Mutations at the interface between a nanobody and an FHA domain-containing protein

The starting design is a 117-residue nanobody that sits with all three CDR loops against a surface formed mainly by target loops and strands. The target is an FHA domain-containing protein from Armatimonadota, and the sequence shown may be just one domain of it. All structures and outcomes here are computed predictions, untested by experiment.

Target sequence: MVENDELKGTELEGEDQVEDAPNDGDDEEVECPEADVDAEDSVDEGGPPTARLVLKRNGVETDMTFEFRPPATVGRFDPTVGPVDVDLASLDEAQYISRKHARITLSEEGWLLEDLGSSNGSYVLRGDFERVESSPLVDGDEVAFGNARFVFRVSES

Starting nanobody: QVQLVESGGGLVQPGGSLRLSCAASRSISSFFLVGWYRQAPGKERESVASHLIGGSTYYADSVKGRFTISRDNAKNTVYLQMNSLKPEDTAVYYCTTEDMGGKDRSWGQGTQVTVSS

Numbering is sequential along each chain and follows no antibody scheme. In CDR1, Ser29 hydrogen bonds to target Asp128, Ser30 rests against the same residue, and Phe32 lies against target Tyr96, Gly146 and Asn147. In CDR2, Ile53 contacts target Tyr123, and the Gly54 backbone hydrogen bonds to target Tyr123 and Arg131. In CDR3, Met100 nestles among target Tyr123, Phe129, Ala144 and Asn147, Glu98 and the Gly101 backbone hydrogen bond to that asparagine, and Lys103 leans on target Asn58. Each variant is made from the baseline, the best design so far, and compared with it.

With G101L+G102N, predicted binding to the target drops sharply. Binder Gly101 bonds through its backbone to target Asn147, while its neighbor Gly102 only grazes target Asn58 and Asn147. The variant cannot be placed reliably on the target, so its contacts are unknown. A leucine side chain may obstruct the close backbone approach that glycine allows.

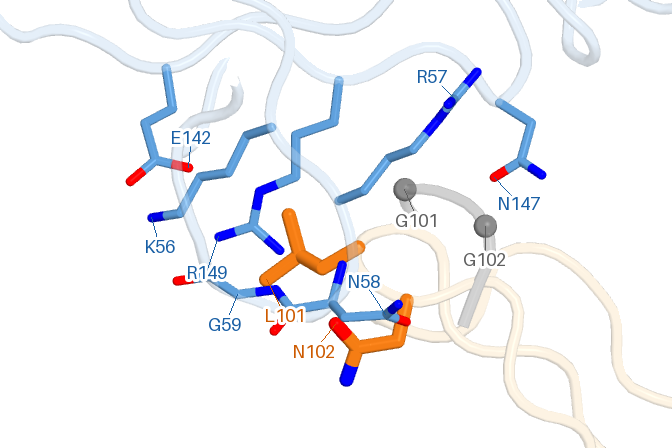
G101L+G102N is overlaid on the earlier pose, with old side chains in gray, new ones in orange and target residues, including Asn58 and Asn147, in blue. In every panel, a dashed line is a polar contact in that particular model; only those that persist from model to model count as bonds in the text.

Relative to the baseline, S56T+M100W+G101Y makes the predicted interaction much weaker. Binder Ser56 hardly reaches target Ser119, whereas the two CDR3 positions are central to the interface. No dependable pose emerges. Rigid tryptophan may fit poorly where flexible methionine lies between target Tyr123 and Phe129, and tyrosine may disturb the backbone bonding to target Asn147.

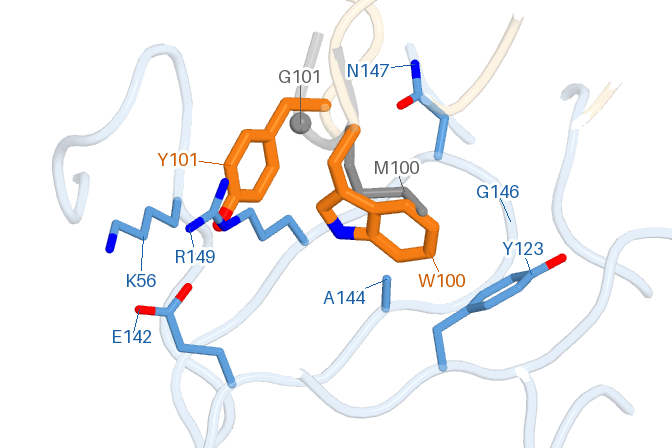
M100W+G101Y is laid onto the earlier pose beside target Tyr123, Ala144 and Asn147.

As for I53V+G54P, the nanobody is predicted to bind far worse, and its position becomes uncertain. Valine shortens the side chain that meets target Tyr123. Proline removes the amide hydrogen and restricts the backbone where glycine bonds to target Tyr123 and Arg131. Either mutation could be responsible.

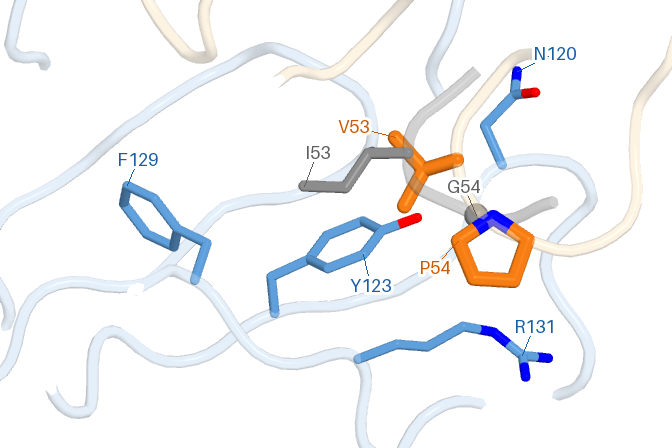
I53V+G54P is shown with target Asn120, Tyr123, Phe129 and Arg131.

With F32L+L52Y+G102A in place, modelled binding is much weaker than for the baseline. The binder loses the aromatic ring lying against target Tyr96, Gly146 and Asn147, and gains bulk at marginal contacts with target Asn120 and Asn58. Leucine may cover the Tyr96 patch less well, but there is no credible complex in which to check this.

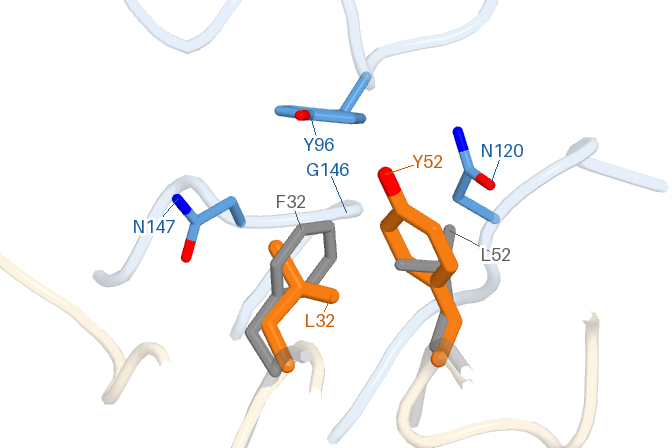
F32L+L52Y is overlaid on the earlier pose near target Tyr96, Asn120 and Asn147.

It would seem that F32Y+S56P+G102Y leaves predicted affinity far lower. Binder position 32 keeps its ring and adds a hydroxyl, while proline stiffens CDR2 near target Ser119 and tyrosine replaces a glycine skirting target Asn58 and Asn147. With no settled pose, altered loop shape is only a possible explanation.

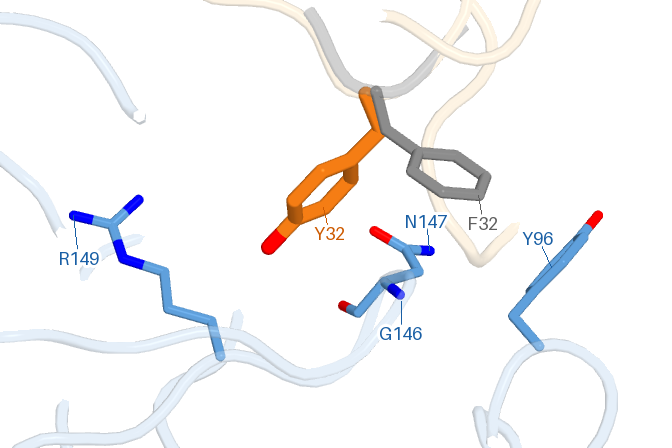
F32Y is placed on the earlier pose beside target Tyr96, Gly146 and Asn147.

Calculations indicate that I53V+G54D+M100L strongly disfavors complex formation. All three original binder residues contact target Tyr123, and the variant has no trustworthy placement. Although valine and leucine remain hydrophobic, their different shapes may spoil the fit around that ring, and aspartate adds a charge that is costly to bury.

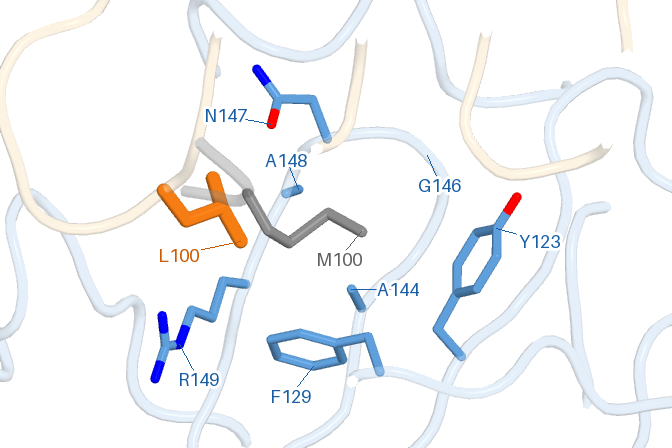
M100L is overlaid on the earlier pose among target Tyr123, Phe129, Ala144 and Asn147.

If F32L+I53F+K103S is introduced, predicted binding falls steeply. The mutations shrink the side chain facing target Tyr96, enlarge the one facing target Tyr123 and shorten the one resting on target Asn58. The new contacts cannot be established, so the loss cannot be assigned to one site.

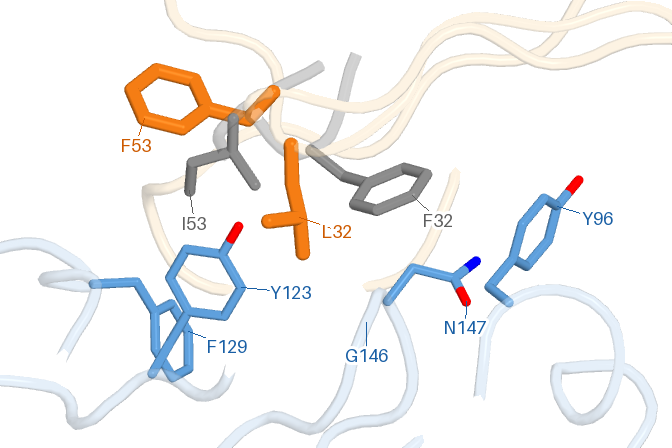
F32L+I53F is shown with target Tyr96, Tyr123, Phe129 and Asn147.

Compared with the baseline, S29G+F32Y makes the computed interaction far weaker. Glycine removes the hydroxyl that bonds to target Asp128 and may loosen CDR1, while tyrosine adds a polar group near target Tyr96. No convincing bound arrangement is found, and the starting design remains the baseline.

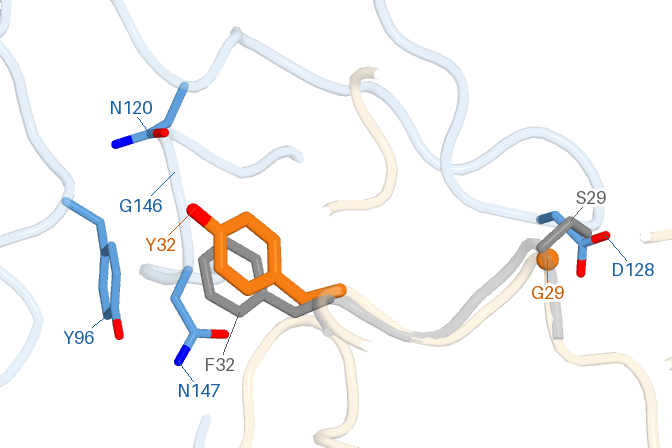
S29G+F32Y is laid onto the earlier pose near target Tyr96, Asp128 and Asn147.

With Y58H+D99F+G102D, the nanobody ends up with far better predicted binding. Binder Asp102 hydrogen bonds to the backbone of target Asn58, a residue the glycine only brushed. Binder Phe99 lightly touches target Asn147, as the aspartate did, and also Arg149, while binder His58 gives up the tyrosine's faint contact with target Asn120.

The pose also shifts. Binder Ser30 now hydrogen bonds to target Asp128 and the Phe129 backbone, binder Ser29 trades its bond to Asp128 for simple contact, and binder Lys103 no longer leans on target Asn58. The new bonds plausibly contribute, but no mutation is tested alone. All three are carried forward.

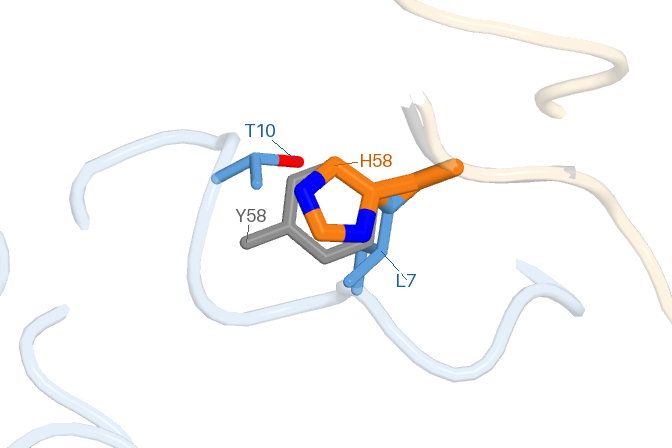
Y58H is shown with target Leu7 and Thr10, with the old binder laid onto the new pose.

With S30Y+H58F+F99I in place, predicted binding is much weaker than for the new baseline. Binder Tyr30 lies against target Leu125 and Phe129 but lacks the serine's hydrogen bonds. Binder position 58 still makes no lasting contact, and Ile99 only skims target Asn147. As the pose moves, the binder's Lys103 backbone also loses a bond to target Asn58. The added hydrophobic contact apparently does not repay the lost polar ones.

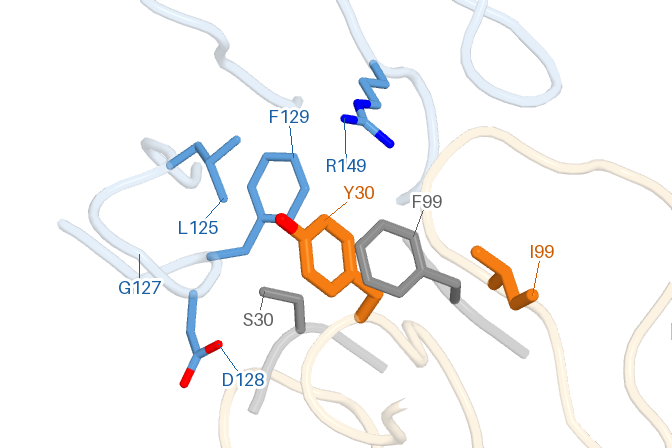
S30Y+F99I is shown with target Leu125, Asp128, Phe129 and Arg149.

F32N+E98V appears to leave computed affinity far lower. A small polar amide replaces the ring against target Tyr96, Gly146 and Asn147, and valine cannot reproduce the glutamate's hydrogen bond to Asn147. The variant's placement is unresolved, though the loss of aromatic surface is a plausible cause.

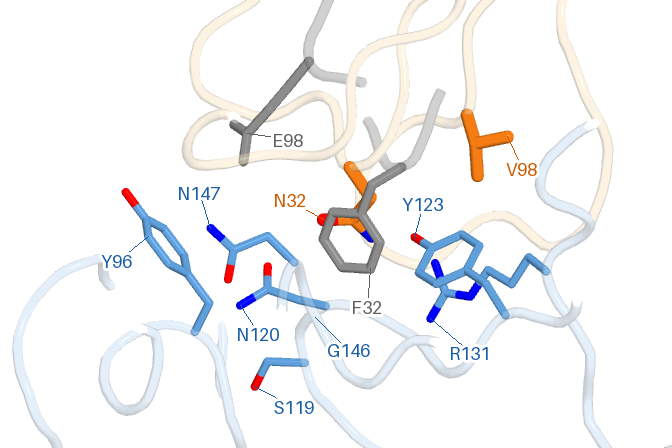
F32N+E98V is shown with target residues including Tyr96, Gly146 and Asn147.

The calculations indicate that L52F+G101K+K103E heavily disfavors the complex. In the baseline, binder Leu52 grazes target Tyr96 and Asn120, and the binder's Gly101 backbone bonds to target Asn58 and Asn147. Binder Lys103 forms a salt bridge with target Asp92, despite lying near the positive target Arg57. The variant gives no reliable pose. Charge reversal would be expected to break that bridge, and lysine at 101 may crowd the backbone bonds.

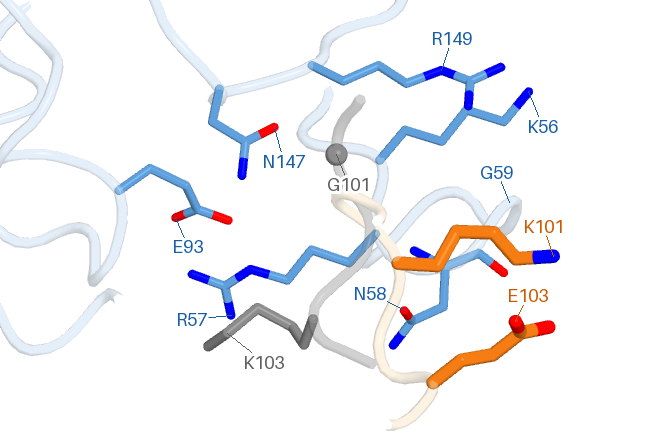
G101K+K103E is overlaid on the earlier pose near target Arg57, Asn58, Glu93 and Asn147.

When G54S+D104E is made, predicted binding goes up. Binder Ser54 keeps the backbone bond to target Arg131 and adds contact with target Asn120. Binder Glu104, like the aspartate, scarcely meets target Asn58. The pose shifts, costing binder Gly101 a backbone bond to target Asn147. Serine may fill a small gap beside Asn120, although its effect is not isolated. Both mutations join the baseline.

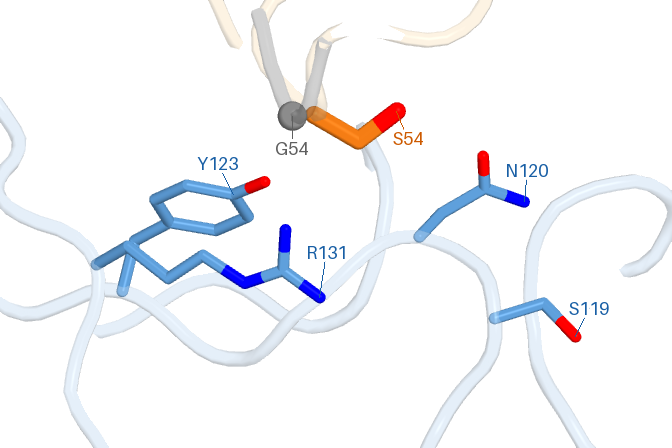
G54S is shown with target Ser119, Asn120, Tyr123 and Arg131.

Relative to this baseline, F32H+I53L+S54N makes the modelled interaction much weaker. Binder His32 retains contact with target Asn147 but loses Tyr96 and Gly146. Binder Leu53 still meets target Tyr123, and Asn54 gains a hydrogen bond to target Asn120 while losing the backbone bond to Arg131. The shifted pose brings other losses and gains, including a new salt bridge from binder Arg26 to target Asp128. The gains seem unable to replace the original anchoring contacts.

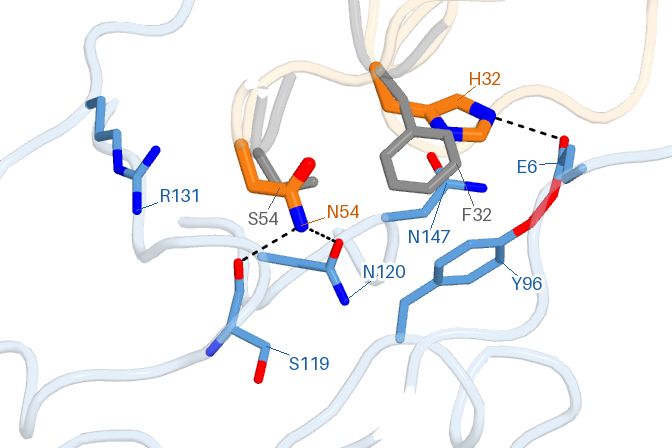
F32H+S54N is shown near target Tyr96, Asn120, Arg131 and Asn147, with the old binder laid onto the new pose.

As for S29K+E98R+R105Q, the nanobody is predicted to bind better. Binder Lys29 rests against target Asp128 as the serine did, Arg98 exchanges the glutamate's hydrogen bond to target Asn147 for a glancing touch, and binder position 105 has no persistent contact before or after. In the adjusted pose, binder Gly101 regains its backbone bond to target Asn147, while binder Asp102 loses its bond to target Asn58. These contacts do not clearly explain the gain, though added positive charge may suit a target that is acidic overall. This variant becomes the baseline.

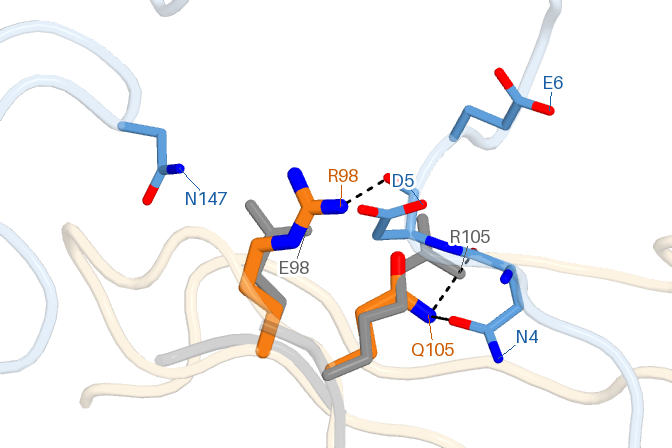
E98R+R105Q is shown with target Asn4, Asp5, Glu6 and Asn147, with the old binder laid onto the new pose.

With I53F+S56A+G101D in place, expected binding is far weaker than for the baseline. Binder Ser56 has no regular partner, but Ile53 meets target Tyr123 and the Gly101 backbone pairs with those of target Asn58 and Asn147. No well-defined complex results. Crowding at binder position 53 or 101 would be consistent with the earlier variants.

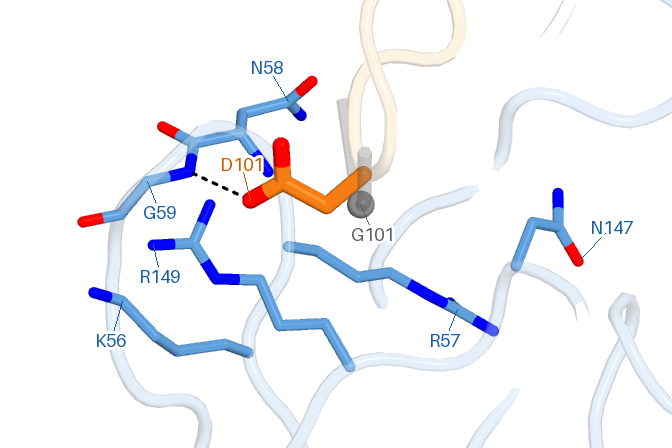
G101D is shown with target residues including Arg57, Asn58 and Asn147.

It would seem that F32Y+R98T+E104N leaves predicted affinity lower. Binder Tyr32 keeps the phenylalanine's contacts with target Tyr96, Gly146 and Asn147, so the hydroxyl can be accommodated. Binder Thr98 loses the light touch on target Asn147, and Asn104 remains marginal at target Asn58. A shift in pose removes the packing of binder Leu52 against target Tyr96, which may contribute along with the loss of arginine. The baseline is retained.

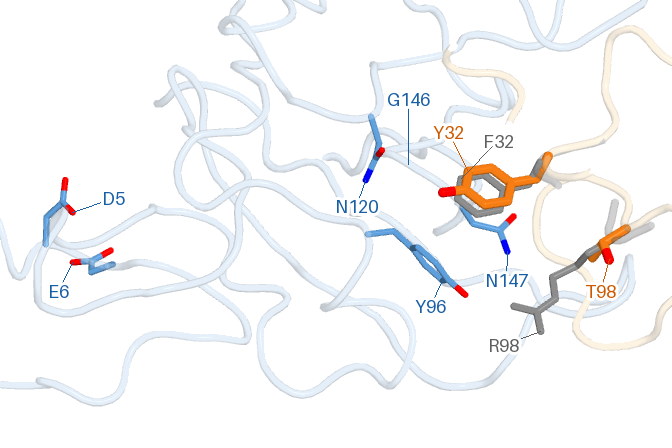
F32Y+R98T is shown with target Asp5, Glu6, Tyr96 and Asn147.

The best design overall is S29K+G54S+Y58H+E98R+D99F+G102D+D104E+R105Q. It is predicted to bind far better than the starting nanobody, and its interface is modelled with confidence.

Final nanobody: QVQLVESGGGLVQPGGSLRLSCAASRSIKSFFLVGWYRQAPGKERESVASHLISGSTHYADSVKGRFTISRDNAKNTVYLQMNSLKPEDTAVYYCTTRFMGDKEQSWGQGTQVTVSS

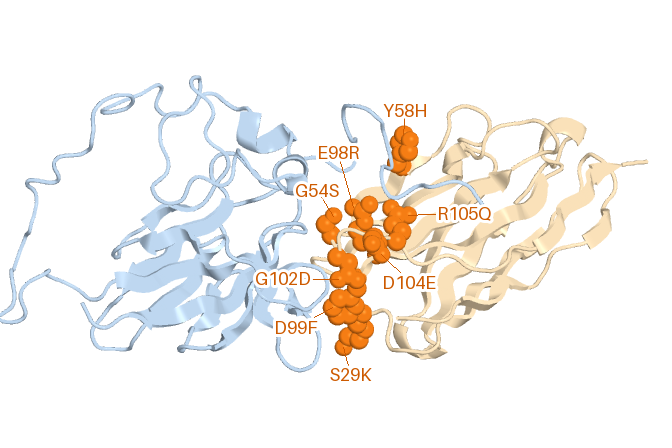
The whole final complex is shown with the target in pale blue, the binder in pale orange and the side chains that differ from the start as orange spheres.

The predictions favor a binder with a closely fitted hydrophobic center: Phe32 against target Tyr96, Gly146 and Asn147, Leu52 against target Tyr96, Ile53 against target Tyr123, and flexible Met100 among target Tyr123, Phe129, Ala144 and Asn147. They also favor glycine at 101, whose backbone pairs with target Asn58 and Asn147. Every variant altering one of these binder positions fares worse, although always with other mutations present.

Around that center, the favored binder has small polar residues, with Ser30 bonding to target Asp128 and Phe129, and Ser54 touching target Asn120 while its backbone bonds to Arg131. Its Lys29 and Lys103 sit by target Asp128 and Asp92, respectively. The predicted gains come from sets of mutations mostly at the edge of the interface. The predictions argue against replacing the Phe32 ring with a smaller or more polar group, reshaping Ile53 or Met100, adding a side chain at 101, placing bulk at 30 or proline at 54, and removing the positive charge at 103.